Engineer: The surface this binder covers is an exposed strand edge, with its neighboring loop and the chain's C-terminal end, on the THUMP domain of ribosomal RNA large subunit methyltransferase K/L from Desulfotalea psychrophila.

The target sequence is TGYRACLWSRFSSRILLKLSQFEVNSEDDLYQNSFTYDWHQHMSWKTTFAIDCTLSADATVGHSQFAALRIKDGIVDRFKEDGDERPSVKTTQPDVRFHIHVSGNEGTLYLDL

The starting design, a 94-residue minibinder, is QLPATISITIESEDGYVTIEFTVEFPDGERITIVFIFNENMSEEEVRRGLRRFARIISRIIRRLREKYGDVYITLHADEENEELARLLLELLAQ

Structure prediction before any mutation:
């Protein structure tokens, strides 16, 4: 049921499709790489989405919430630049979920399957 | 026609276990699918996720064999993940 699914989702393993890999020396690099990525491959402005973020201990950025926000800002600005409305963030049961992982200066963007 | 190649790696790092499934197509394009879990996750939960992962990559392997014929698969696992590697191979064999 929905209650049982909520309890198990936080402890579930993840299956991720790698989408891109890029250099991250600052939070601005997260924004810039997000803004230049072709998000229309995965979603439209009507699609709800969420961004999860994990950082290894040696990551060049220090705050996963800020990193996720920079990716979100890039997505929103990409859609605005293309003349679309802003897609909506939805933390529970989004239509699509992305994950960003930063290890050292290497960022990897994934689609959660 | 050249075959597609598949590389599977299993590594433990920073409290997580990662299985990376990579297909390299004859044209040089790559697709990577990752199964990741916290090493403290229960064995039963890991097996459940692993079965789902195995189903996904089995479909991909089957489609590759249909399109390219032979598919060469290599698997590399660190010592602490040898049992996980055996379980994955068992699941892929059906």
């Amino acid at each position: 049921t929905g209650y049982r699914a909520c309890l198990w989702s936080r402890f579930s393993s993840r299956i991720l499709l790698k989408l891109s890999q890029f250099e991250v020396n600052s939070e601005d690099d997260l924004y810039q790489n997000s803004f230049t990525y072709d998000w229309h491959q995965h979603m439209s402005w009507k699609t709800t989405f969420a961004i999860d973020c994990t950082l290894s201990a040696d990551a060049t950025v220090g705050h996963s919430q800020f990193a996720a926000l920079r990716i979100k800002d890039g997505i929103v600005d990409r859609f605005k630049e293309d003349g679309d409305e802003r897609p909506s963030v939805k933390t529970t049961q989004p239509d699509v979920r992305f994950h960003i992982h930063v290890s050292g200066n290497e960022g990897t963007l994934y689609l959660d399957l | 026609q050249l075959p597609a190649t598949i590389s599977i790696t299993i590594e433990s790092e920073d409290g997580y276990v990662t299985i990376e499934f990579t297909v390299e197509f004859p044209d040089g394009e790559r697709i990577t699918i990752v199964f990741i879990f916290n090493e403290n996750m229960s064995e039963e939960e890991v097996r459940r996720g692993l079965r789902r992962f195995a189903r996904i990559i089995s479909r991909i392997i089957r489609r590759l064999r249909e399109k390219y014929g032979d598919v060469y698969i290599t698997l590399h696992a660190d010592e602490e993940n040898e049992e996980l590697a055996r379980l994955l191979l068992e699941l892929l064999a059906q």

How do they fit together?

Analyst: All structures and outcomes here are computed predictions, and none is confirmed by experiment. The binder's third strand pairs with the target's edge, with T32, V34 and I36 making backbone hydrogen bonds to target K18, L16 and R14, respectively. The binder's first helix lies against target I15. Each trial mutates the parent, meaning the best design so far, and is compared with it.

Engineer: The first trial is F35→Q, on the pairing strand, where the phenylalanine rests against target S13. What happens?

Analyst: Predicted affinity decreases sharply, and the binder has no reliable placement. A flexible, polar amide is probably a poor substitute for a broad ring beside the paired strands.

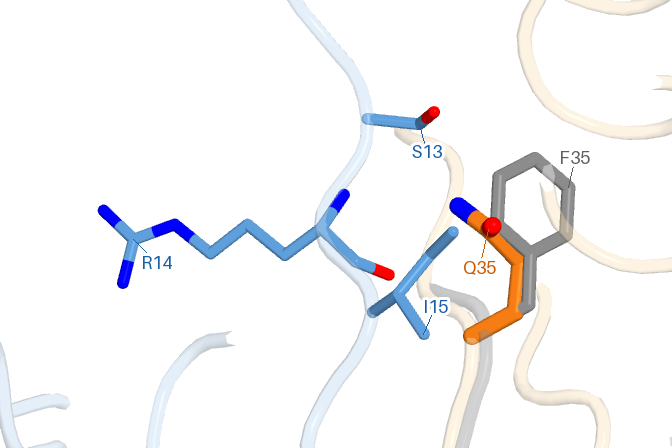
F35→Q is laid onto the parent's pose near target S13, R14 and I15, with the old side chain gray, the new one orange and target residues blue. Only one of the repeated predictions is pictured each time, with dashes for its possible hydrogen bonds; the description keeps to bonds found in a majority of the models.

Engineer: What about E79→P, at a binder loop position with no consistent target contact?

Analyst: The prediction is essentially unchanged, so E79 stays. Proline makes no lasting contact either, and the loop seems to tolerate its rigidity.

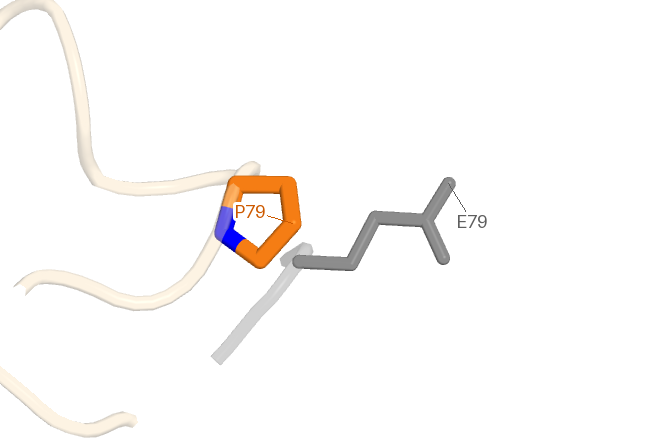
E79→P is shown with no target residue near enough to draw.

Engineer: Helix residue R52 leans on target I15 and hydrogen bonds to the backbone of target L113. How does R52→Y fare?

Analyst: It is strongly disfavored by the calculation, with no trustworthy pose. Arginine combines a flexible hydrocarbon stem with a charged, hydrogen-bonding tip, and tyrosine likely cannot reproduce that arrangement.

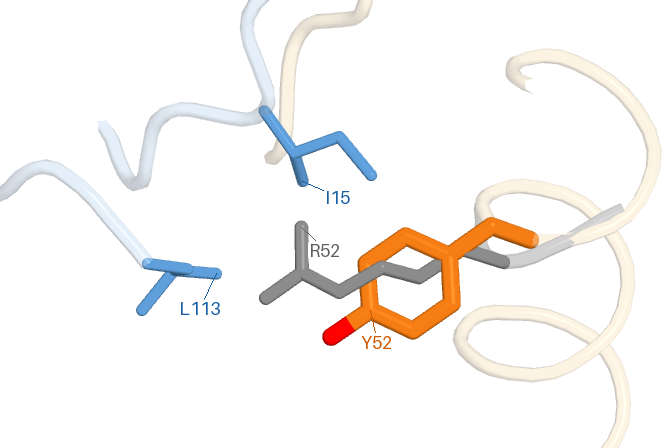
R52→Y is shown with target I15 and L113.

Engineer: In the same helix, E45 touches target W8. Does E45→K matter?

Analyst: It comes out about level, and E45 is kept. Lysine has no regular target partner, and binder M41 loses touch with target F11. Those peripheral contacts apparently contribute little.

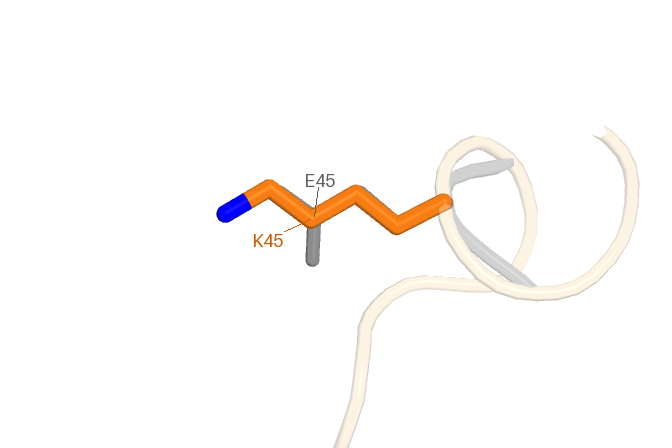
E45→K is shown with the old binder laid onto the new pose and no target residue close enough to draw.

Engineer: And R52→F, replacing the arginine that meets target I15 and L113?

Analyst: The modelled interaction gets much weaker, and the binder's position is uncertain. Phenylalanine cannot make the side-chain hydrogen bond, so a nonpolar surface alone appears insufficient.

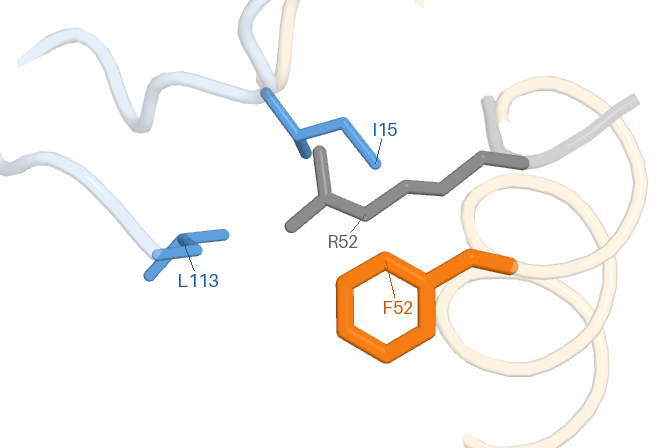
R52→F is shown beside target I15 and L113.

Engineer: Its helix neighbor F53 also presses on target I15. What does F53→M do?

Analyst: It comes out far behind in the prediction, without a dependable pose. Methionine is hydrophobic too, so the ring's shape and rigidity may matter, either against the target or in bracing the binder.

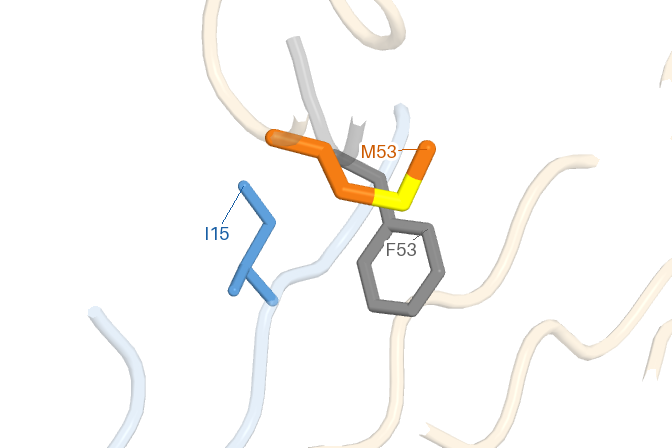
F53→M is shown with target I15.

Engineer: Next is I33→Y + G49→L. Strand residue I33 contacts target L113, while helix residue G49 only grazes target S13 and I15.

Analyst: The pair is predicted to weaken binding greatly, and no clear pose emerges. Both add bulk and could crowd the interface, but their effects cannot be separated.

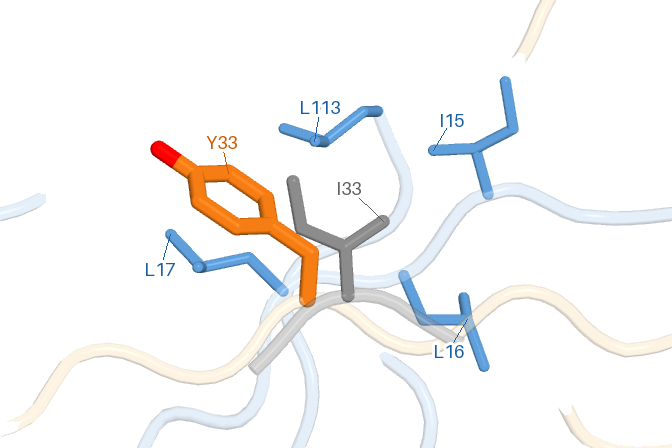
I33→Y is shown with target I15, L16, L17 and L113.

Engineer: What about I36→V? The isoleucine lies against target R14 and shares a backbone hydrogen bond with it.

Analyst: Predicted affinity increases, and this becomes the parent. Valine keeps both interactions, while binder M41 loses its contact with target F11. Valine is still beta-branched, which suits a strand, and may fit more easily, though the contacts do not explain the gain.

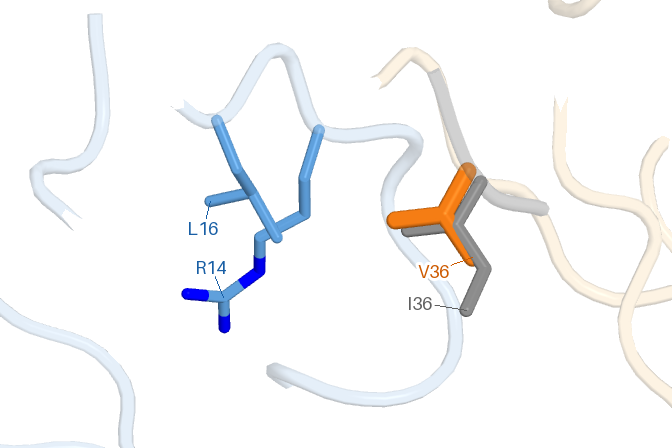
I36→V is shown with target R14 and L16.

Engineer: Binder loop residue M41 now touches target S12 and S13. How does M41→L compare?

Analyst: The modelled interaction stays about the same, so the parent stands. Leucine touches target F11, S12 and S13, binder I33 gains target L17, and binder F35 gains target I15. Extra contacts do not necessarily bring a better prediction.

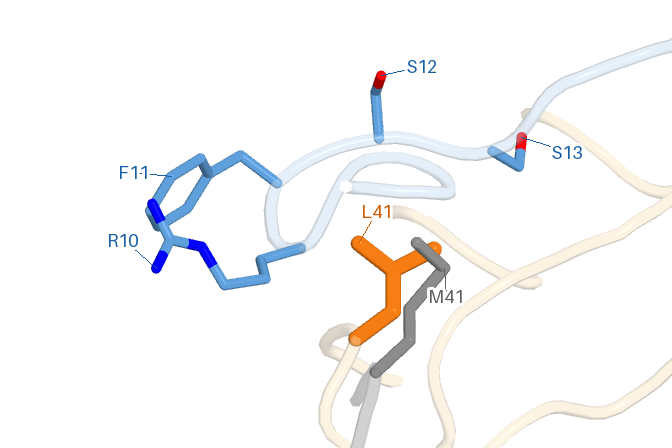
M41→L is shown with target R10, F11, S12 and S13.

Engineer: And F35→L, at the strand position resting on target S13?

Analyst: It is disfavored by the calculation. Leucine contacts target I15 instead, and binder V36 no longer packs against target R14. The loss is milder than glutamine's was, suggesting that hydrophobicity helps but only partly replaces the ring.

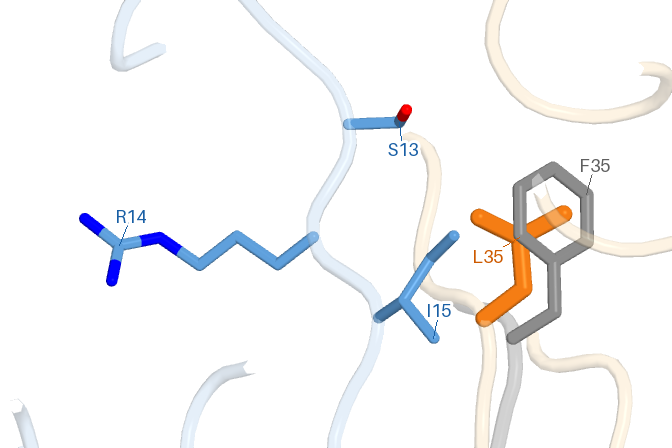
F35→L is shown with target S13, R14 and I15.

Engineer: Now comes M41→L + V71→A. Both are in binder loops, with M41 on target S12 and S13, and V71 making no sustained target contact.

Analyst: The pair comes out ahead in the prediction, and both mutations carry forward. L41 touches target S12, A71 has no stable partner, and binder I33 and F35 again pick up target L17 and I15, respectively. M41→L alone was neutral, so the gain seems to need V71→A, by itself or in combination. The contacts do not reveal why.

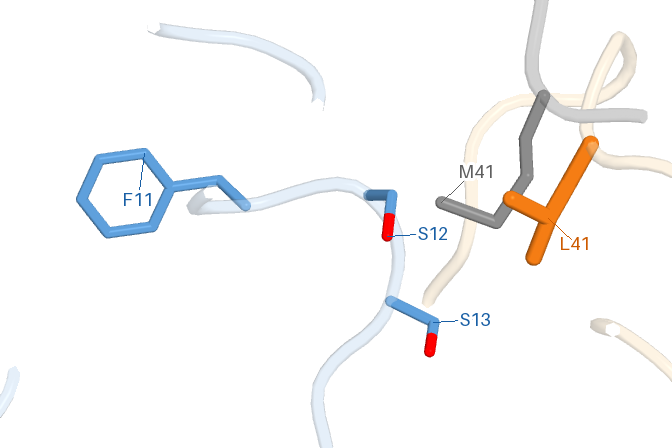
M41→L is shown with target F11, S12 and S13.

Engineer: What does R52→W do at the helix position bridging target I15 and L113?

Analyst: Predicted affinity decreases steeply, leaving no credible pose. Tryptophan can donate a hydrogen bond, but from a bulky, rigid ring. Like the other aromatics, it probably lacks the flexible reach or the charge that arginine brings.

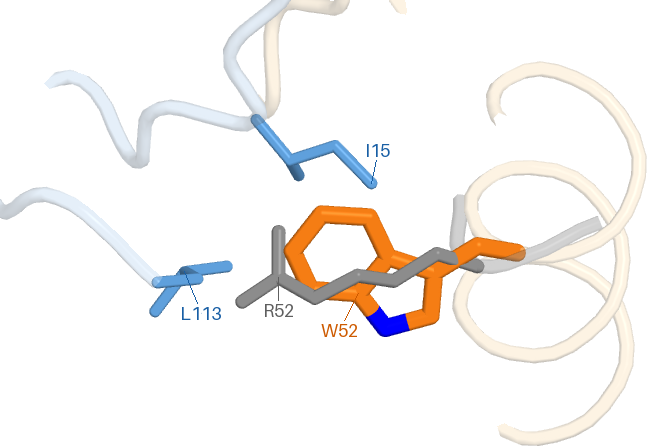
R52→W is shown near target I15 and L113.

Engineer: Take I33→R + F53→Y. Binder I33 now sits against target L17 and L113, and binder F53 against target I15.

Analyst: The combination is heavily disfavored by the calculation, and its placement is unresolved. It brings a charge and a hydroxyl to a nonpolar patch, and either or both could be responsible.

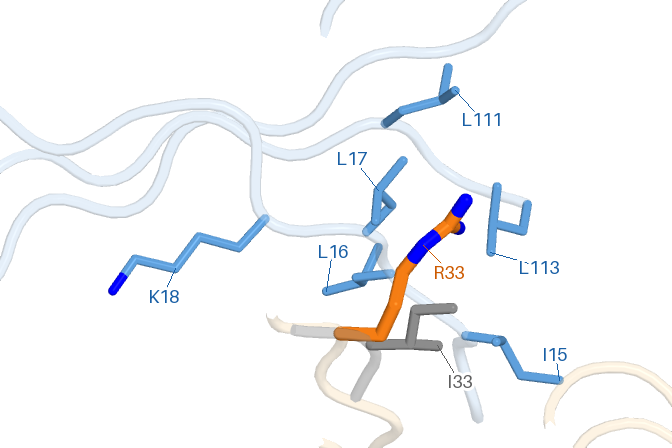
I33→R is laid onto the parent's pose with target I15, L16, L17, K18, L111 and L113.

Engineer: How about F35→Y, with the phenylalanine now touching target S13 and I15?

Analyst: Predicted affinity holds roughly steady, and F35 remains. Tyrosine keeps the contact with target I15 but not S13, and binder N38 gains a backbone hydrogen bond to target S12. Set beside glutamine and leucine, this suggests that the aromatic ring is what counts.

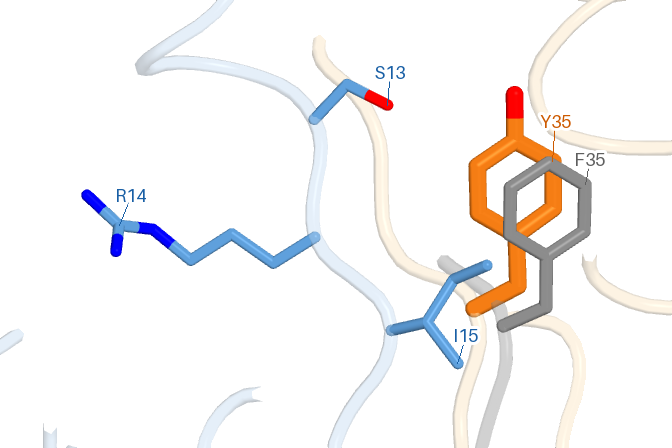
F35→Y is shown with target S13, R14 and I15.

Engineer: What about V34→G + V36→A? These strand valines make backbone hydrogen bonds to target L16 and R14, respectively, and V36 also leans on that arginine.

Analyst: The modelled interaction gets far weaker, with no convincing pose. Glycine and alanine can form the same backbone bonds but favor strands less than valine does, so the binder's edge may lose its shape. Neither mutation can be singled out.

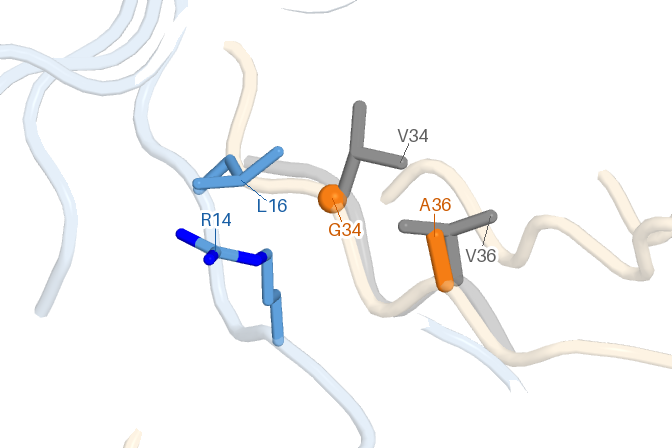
V36→A and V34→G are shown with target R14 and L16.

Engineer: Helix residue G49 just brushes target I15. What happens with G49→K?

Analyst: It is predicted to weaken binding. Lysine hydrogen bonds to target S13, and binder N38 makes a backbone hydrogen bond with target S12. However, binder F35, L41 and I56 lose their packing on target S13, S12 and I15, respectively. The long side chain probably wedges the surfaces apart.

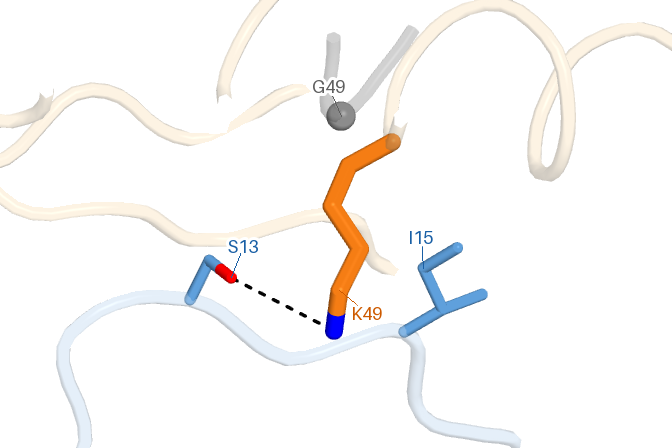
G49→K is shown with target S13 and I15.

Engineer: And N81→Y, at a binder loop position with no persistent target contact?

Analyst: The modelled interaction gets stronger, and the mutation is kept. Tyrosine has no consistent target contact either, so the interface offers no explanation. An indirect effect on the binder's fold is possible.

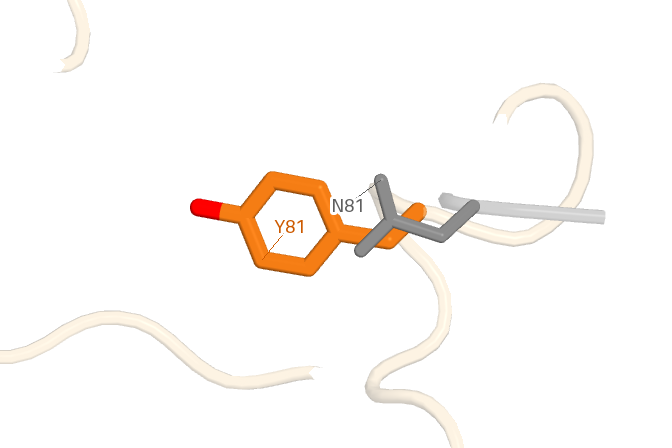
N81→Y is shown with no target residue within drawing range.

Engineer: Which design is best overall?

Analyst: The one carrying I36→V + M41→L + V71→A + N81→Y, which comes out far ahead of the start in the prediction and has a confidently modelled interface.

Its sequence is QLPATISITIESEDGYVTIEFTVEFPDGERITIVFVFNENLSEEEVRRGLRRFARIISRIIRRLREKYGDAYITLHADEEYEELARLLLELLAQ

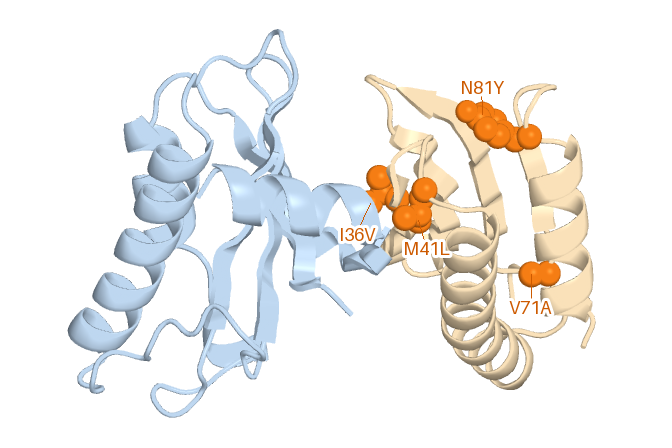
The final complex is shown with the target pale blue, the binder pale orange and the side chains that differ from the start as orange spheres.

Engineer: So what does this target want from a binder?

Analyst: The predictions favor a well-formed strand, with binder T32, V34 and V36 pairing along target K18, L16 and R14, and valine preferred to isoleucine at position 36. Between them, they favor an aromatic ring at binder position 35 near target S13, where F37 also rests. Nonpolar I33 covers target L17 and L113, though it is never varied alone.

On the binder's helix, they favor phenylalanine at 53 against target I15, alongside I56, and arginine at 52 reaching the backbone of target L113. Glycine at 49 seems to leave needed room. They disfavor aromatics at 52, methionine at 53, glutamine or leucine at 35, lysine at 49, and shrinking both strand valines together. Loop mutations away from the target can improve the prediction, but give no clear chemical rule.